# Substitutions in a minibinder against an Aeromonas antitoxin domain protein

The target is the antitoxin Xre/MbcA/ParS-like toxin-binding domain-containing protein from Aeromonas.

Target sequence: MRSDIEMRMDISIRQSVVRSGLFVEARETPCETDELRKAEETGKIFSILPYEVVLYPKFAFSQGRLVDELADVISILASGGRSPWSMAAWFISVNGYLGGQSPAEMLQLAPLQVLTAARREVAGIQHG

Starting binder: SFEEFLSEKLRRILEEVRAAPRPGRREEIEAGLDDLFLRMEQLGVDEEGFERFVARNLSVFLRLFHMYREAERQ

A model of the two together, with the target as the first chain:
Amino acid sequence: MRSDIEMRMDISIRQSVVRSGLFVEARETPCETDELRKAEETGKIFSILPYEVVLYPKFAFSQGRLVDELADVISILASGGRSPWSMAAWFISVNGYLGGQSPAEMLQLAPLQVLTAARREVAGIQHG
Amino acid sequence: SFEEFLSEKLRRILEEVRAAPRPGRREEIEAGLDDLFLRMEQLGVDEEGFERFVARNLSVFLRLFHMYREAERQ
């Protein structure tokens, strides 16, 4: 049975994700809705579903295209049991391995470093 | 500042939880967060302040959330 503290943590994390402004509807991305649906089916992007509205990460796109390495980052996080909401929270949170920047900020600039950060996350390795 | 105090308190919860035996982790997380949330209330932190605190410390909250869920499965 889920505890009150688990529910409170979950709600707080989800609120932080939504209020970040980094997740948007399909029409606010450079891709068509069908394109996004297929990309999600093949693990190339993820979405979150607050109040039955599908949102996609703004930072998944570079120069109008999906960042190629995103699929591998998603795969790593999923292998560690991370839900789409947990993935979203991880991407926007400050990361010590990334020098105090978030994976979202670094995905386009240093995708291989973001891959390593994801591996460290699932392994439980933390920087302060 | 009280923000630094609260952030340090949160980090200590994570450190203590990592040291705890598996049967005790769930209770340690609950006790630590209950105490933290009570202290925030006592310091007059409103809903906006709470949300900023969570946003600033999201990585630690997320780690504790995962550890809590892992302990529940066992």

All structures and binding effects here are computed predictions, and experiments might show something different.

## Round 1: R12E + L64F + E72G

R12E + L64F + E72G is predicted to be severely damaging compared with the starting design, the current parent. No reliable binding arrangement emerges. In the parent, Arg12 has no lasting target contact, Leu64 grazes the target's Met9, and Glu72 lies near the like-charged target Glu6. These marginal contacts do not explain the loss.

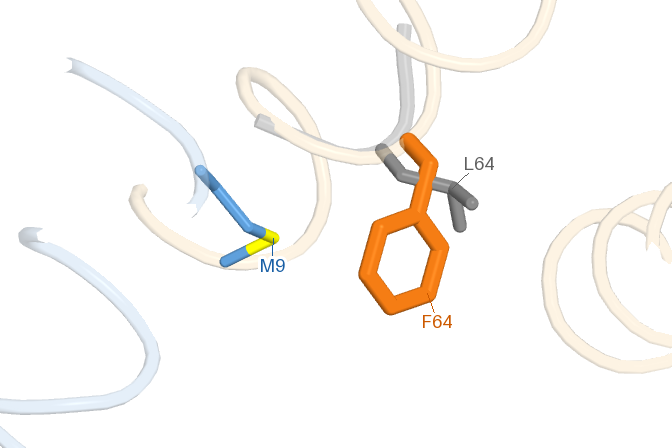
L64F near target Met9, with the old side chain gray, the new one orange and target residues blue. In every panel, a dashed line is a polar contact in that particular model; only those that persist from model to model count as bonds in the text.

## Round 2: R63E + Y68L

R63E + Y68L, both in helix 3, is predicted to be neutral, and the parent stays. Glu63 gives up arginine's salt bridge and hydrogen bond to target Glu121, but also ends its proximity to the positive target Arg82, perhaps an even trade. Leu68 keeps tyrosine's contact with target Glu6 but not Met9. The binder's Arg69 also loses its salt bridge to that glutamate.

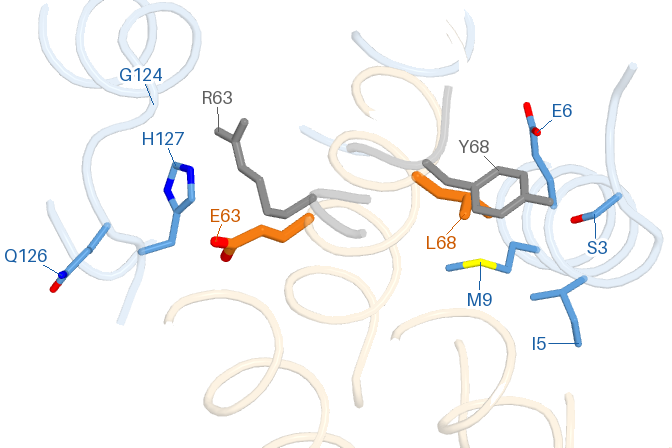
R63E and Y68L with target residues including Glu6, Met9 and Gln126.

## Round 3: E51S + L58V + S59M

E51S + L58V + S59M gives a much poorer predicted binder. Ser51 trades a salt bridge with target Arg19 for a hydrogen bond to target Ser12. Leu58 lay against the target's Ile13, Ala89, Ile92 and Ser93, whereas the shorter valine reaches only Ile13. Met59 meets target Trp90 and Ser93, but the binder shifts and its helix 2 loses contacts. An underfilled hydrophobic patch may be responsible.

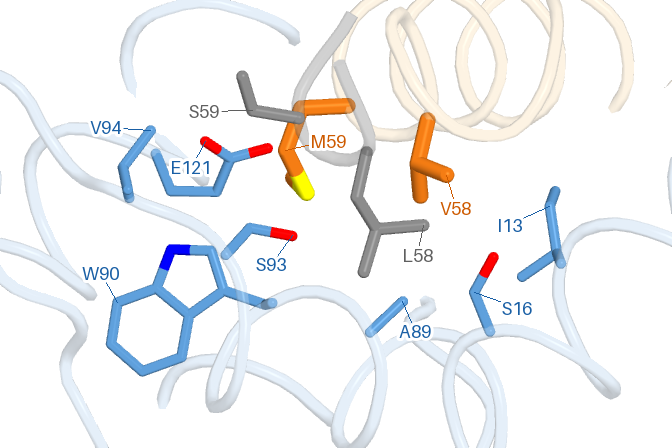
L58V and S59M with target Ile13, Ala89, Trp90 and Ser93.

## Round 4: R26L + L58H

R26L + L58H is predicted to diminish binding sharply, leaving the binder's placement uncertain. The parent's Arg26, in helix 2, has no stable target contact, so position 58 is the likelier cause. A polar histidine ring would be a poor partner for the target's Ile13, Ala89 and Ile92.

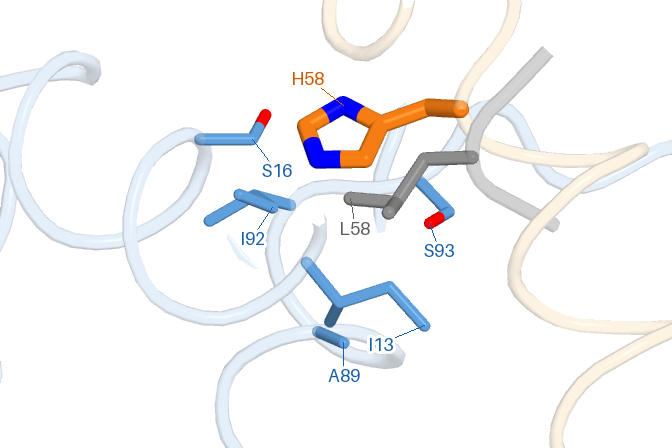
L58H with target Ile13, Ala89, Ile92 and Ser93.

## Round 5: L62F + R63K + Y68K

The predicted effect of L62F + R63K + Y68K is strongly deleterious, and no dependable complex forms. The parent's Leu62 nestles among target Ile13, Ser86, Ala89 and Trp90, where phenylalanine may be too bulky. Lys63 preserves the positive charge, while Lys68 removes the ring that rested on target Glu6 and Met9.

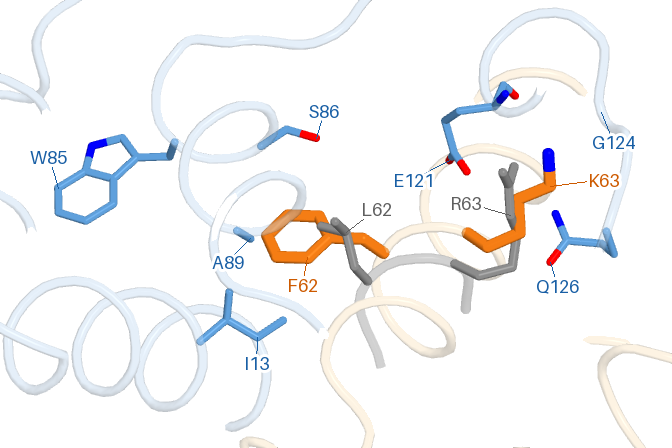
L62F and R63K with target Ile13, Ser86, Ala89 and Glu121.

## Round 6: L33N + D34S + L64T

L33N + D34S + L64T is predicted to be highly damaging, with no clear docking position. In the parent's helix 2, Leu33 covers target Ile5 and Met9, nonpolar side chains that offer asparagine little. The parent's Asp34 and Leu64 only brush the target, although a threonine at 64 could also affect the binder's fold.

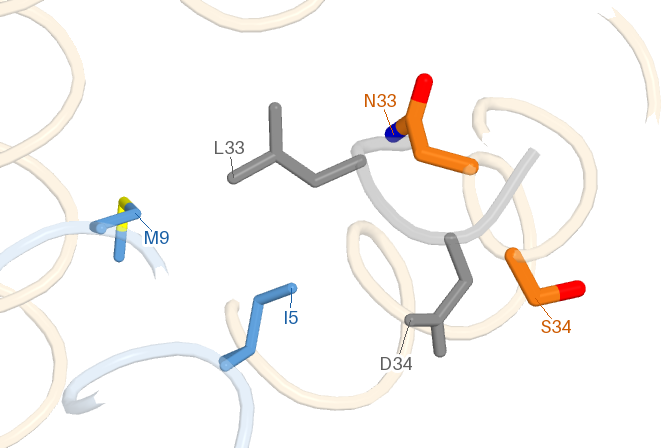
L33N and D34S, overlaid on the parent's pose, with target Ile5 and Met9.

## Round 7: F37A + F65Y + Y68D

With F37A + F65Y + Y68D, the design becomes a far poorer predicted binder whose position cannot be resolved. Ala37 removes the ring lying against target Ile5 and Arg8. Tyr65 adds a hydroxyl where phenylalanine met target Met9, Asp10 and Ile13, and Asp68 would put negative charge beside target Glu6. Any of these could contribute.

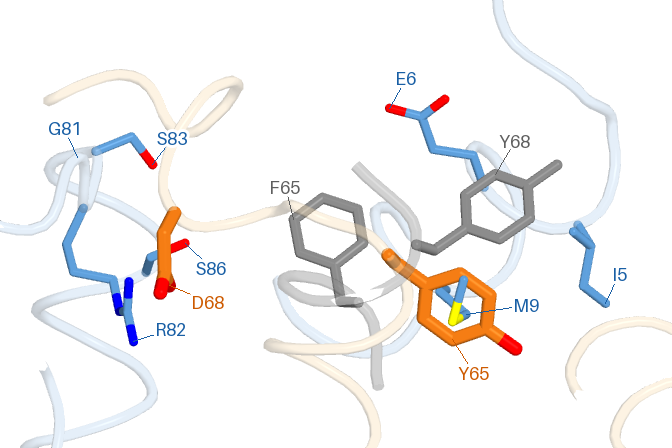
F65Y and Y68D, overlaid on the parent's pose, with target Glu6, Met9 and Arg82.

## Round 8: L58Y + R63N + E72R

L58Y + R63N + E72R is predicted to weaken binding greatly and yields no trustworthy complex. Losing the binder's Arg63 was tolerated in round 2, and Arg72 should in principle complement target Glu6. That leaves Tyr58 as the main suspect, possibly too large for the space beside target Ala89.

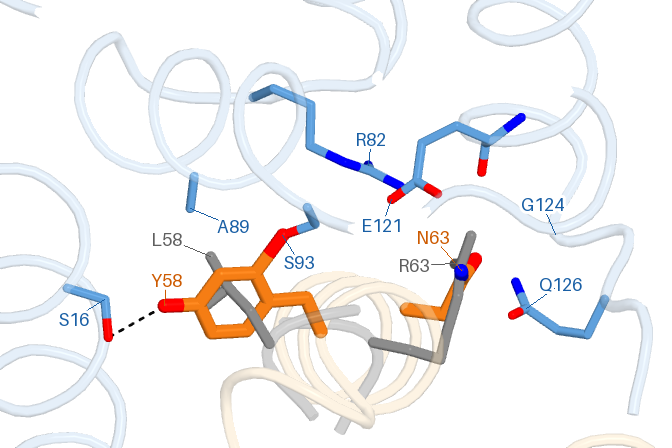
L58Y and R63N with target Ala89, Ser93, Arg82 and Glu121.

## Round 9: E51V + L62F + E72W

E51V + L62F + E72W is also predicted to be very deleterious, with the binding mode unresolved. Val51 cannot form glutamate's salt bridge to target Arg19, and Trp72 puts a large ring where the parent approaches target Glu6. Phe62 recurs from round 5, consistent with crowding near target Ser86 and Ala89, though it is never tested alone.

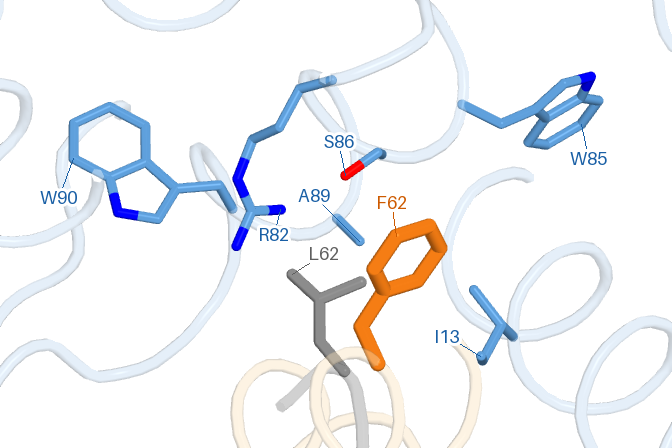
L62F with target Ile13, Ser86, Ala89 and Trp90.

## Round 10: I29W + E51W

A far poorer predicted binder results from I29W + E51W, again without a reliable placement. Trp51 replaces the charged partner of target Arg19 with a bulky, mostly nonpolar ring. The parent's Ile29 makes no persistent target contact, so any harm from tryptophan there may act through the fold.

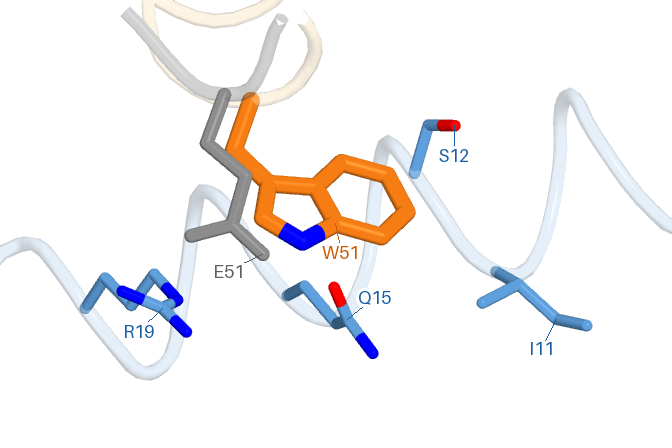
E51W with target Ser12, Gln15 and Arg19.

## Round 11: A55E + L62N + R69Q

A55E + L62N + R69Q is predicted to boost binding and becomes the parent. Asn62 gives up leucine's contacts with target Ile13 and Trp90, but stays against Ala89 and hydrogen-bonds to both the backbone and side chain of target Ser86. A small amide plausibly suits this partly polar spot.

Glu55, like alanine before it, only skims target Ser16, and Gln69 loses the salt bridge to target Glu6. Elsewhere, the binder's Phe61 meets target Ile13, and the backbone of its Ser59 bonds to target Ser93. The gain belongs to the substitutions as a group.

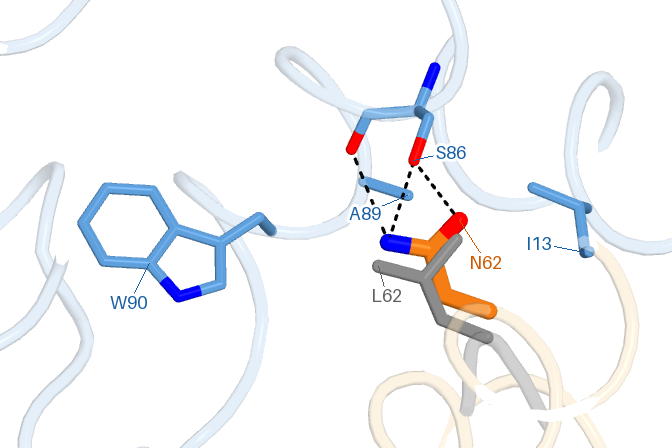
L62N with target Ile13, Ser86, Ala89 and Trp90.

## Round 12: F37Q + E51D + E55K

F37Q + E51D + E55K is predicted to diminish binding relative to the new parent. Gln37 keeps contact with target Ile5 but loses Arg8. The shorter Asp51 bonds to target Ser12 instead of pairing with Arg19, while Lys55 still only skims target Ser16. Reduced helix 2 coverage and the missing salt bridge may both matter.

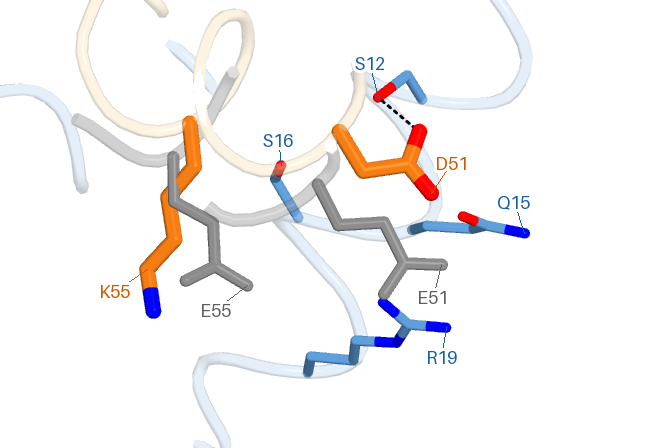
E51D and E55K with target Ser12, Ser16 and Arg19.

## Round 13: D34F + F65L + H66V

D34F + F65L + H66V is predicted to be tolerated, with no gain, so the parent is kept. Phe34 touches target Met1 in place of Ile5. Leu65 retains the target's Met9, Asp10 and Ile13, suggesting that a ring is not essential here. Val66 still rests against target Arg82 but loses histidine's hydrogen bonds to it and to the target's Gly80 backbone.

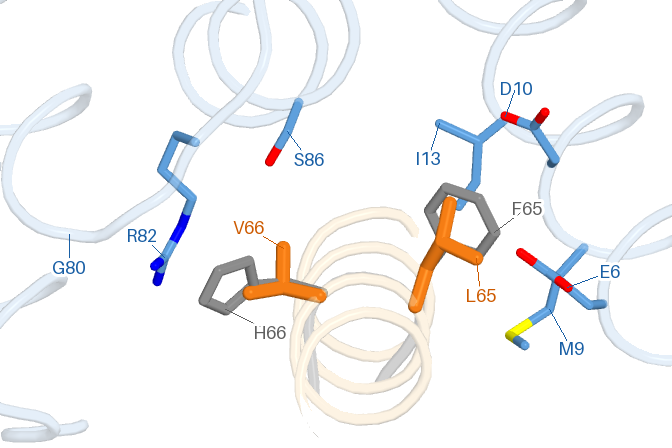
F65L and H66V with target Met9, Asp10, Ile13, Gly80 and Arg82.

## Round 14: F50N + N62V + Y68W

The combination F50N + N62V + Y68W is predicted to be markedly deleterious. Asn50 loses phenylalanine's contact with target Arg8. Val62 touches target Ile13 and Ala89 but cannot reproduce the amide's hydrogen bonds to Ser86. Trp68 stays against target Glu6 and Met9, though tyrosine's hydrogen bond to target Ser3 disappears. The loss fits a role for Asn62 without isolating it.

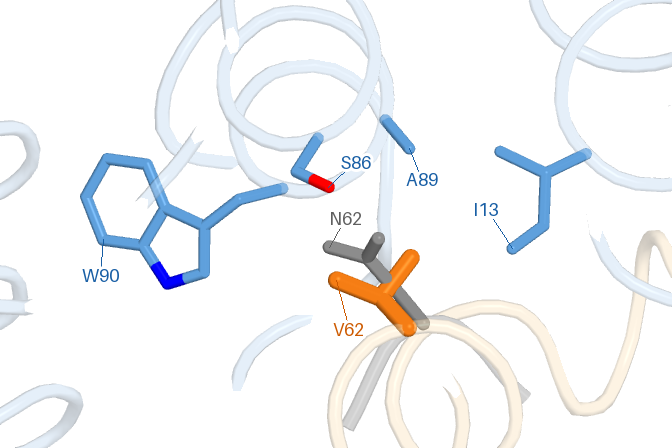
N62V with target Ile13, Ser86, Ala89 and Trp90.

## Round 15: V54T + L58W + H66E

V54T + L58W + H66E makes a much poorer predicted binder with no well-defined complex. Thr54 adds polarity where valine met target Ser12, and Glu66 removes the histidine bonded to the target's Gly80–Arg82 loop. Trp58 probably overfills the site by target Ile13, Ala89 and Ile92, as suspected for tyrosine.

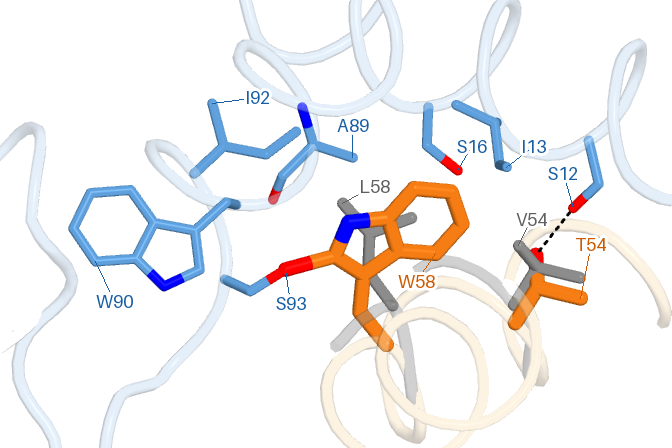
V54T and L58W with target Ser12, Ile13, Ala89 and Ile92.

## Round 16: E51Q + H66N

E51Q + H66N is predicted to be beneficial and is carried forward as the parent. Gln51 gives up the salt bridge but still lies against target Arg19, and now hydrogen-bonds to target Ser16 and the Ser12 backbone. Its amide keeps glutamate's reach while adding a hydrogen-bond donor. The binder's Glu48 and Glu55 now pair with that arginine. Asn66 exchanges histidine's bonds to the target loop for one to Ser86, while still touching Arg82.

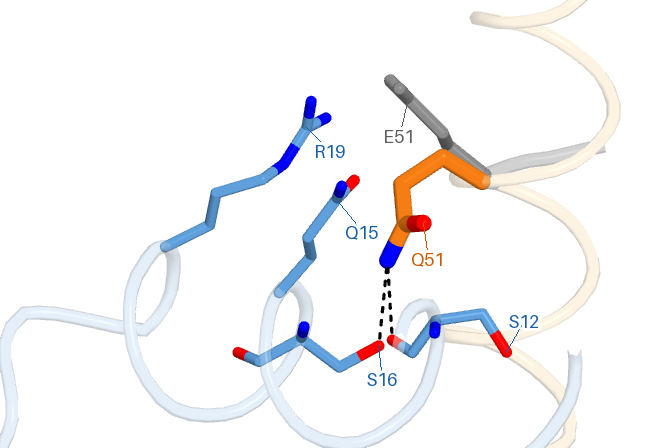
E51Q with target Ser12, Gln15, Ser16 and Arg19.

## Round 17: L33V + F37E + L58S

L33V + F37E + L58S is predicted to reduce binding drastically, and the binder has no settled position. Val33 shortens the side chain covering target Ile5 and Met9, Glu37 brings charge beside target Ile5, and Ser58 would leave target Ile13, Ala89 and Ile92 poorly covered. The likely cost is lost hydrophobic contact on both helices.

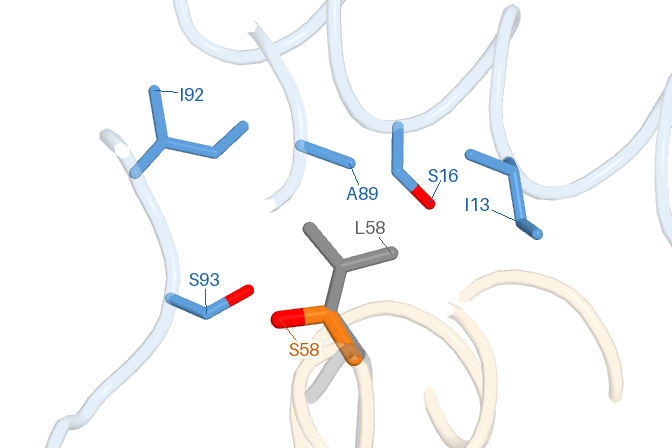
L58S, overlaid on the parent's pose, with target Ile13, Ala89 and Ile92.

## Round 18: D34S + E55A + N66H

D34S + E55A + N66H is predicted to be neutral and is not adopted. Ser34 only grazes target Ile5, and Ala55 loses the salt bridge to target Arg19. His66 regains its hydrogen bonds to target Gly80 and Arg82. Since these reversals cost little together, Gln51 and Asn62 seem the likelier sources of the earlier gains.

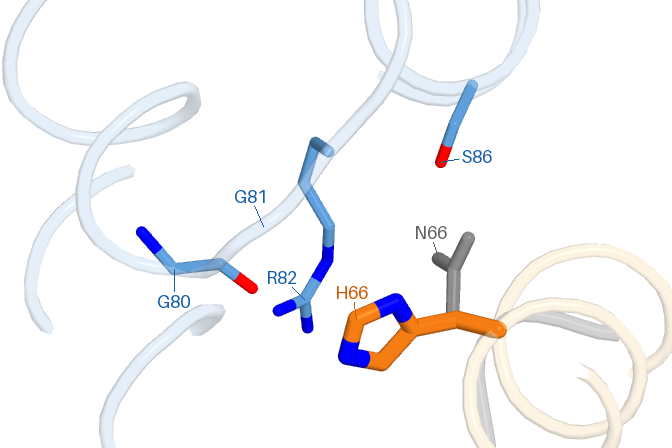
N66H with target Gly80, Gly81, Arg82 and Ser86.

## The final design and what the target wants

The best design is the round 16 parent, carrying E51Q + A55E + L62N + H66N + R69Q. It is a better predicted binder than the start, with a confidently modelled interface.

Final binder: SFEEFLSEKLRRILEEVRAAPRPGRREEIEAGLDDLFLRMEQLGVDEEGFQRFVERNLSVFNRLFNMYQEAERQ

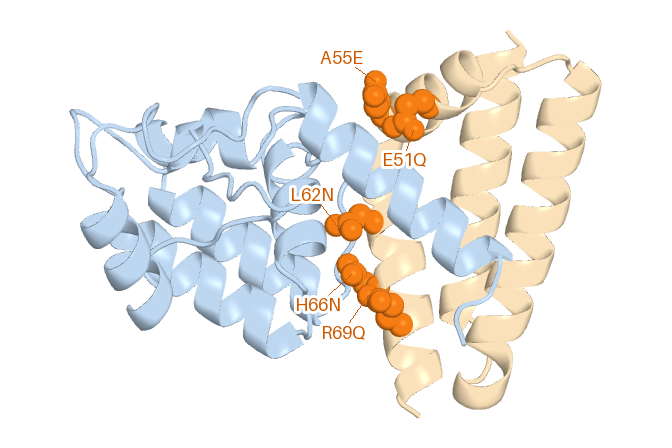
The final complex, with the target pale blue, the binder pale orange and side chains that differ from the start as orange spheres.

The predictions favor a hydrophobic center flanked by amides, though every round combines substitutions and individual roles remain inferences. Binder position 58 appears to need leucine against target Ile13, Ala89 and Ile92, since every variant with a smaller, polar or aromatic replacement fares far worse. Leu33 and Phe37 are best kept over the target's Ile5, Met9 and Arg8, and position 65 accepts phenylalanine or leucine against target Met9 and Ile13.

For polar contacts, the predictions favor Asn62 bonding to target Ser86 and Gln51 bonding to target Ser12 and Ser16, with an acidic side chain near target Arg19. Binder positions 34, 55, 63 and 66 allow some variation. The changes to avoid are aromatic rings at 58 and 62, valine at 62, shorter or hydrophobic side chains at 51, charge at 68, and smaller or polar replacements at 33 and 37.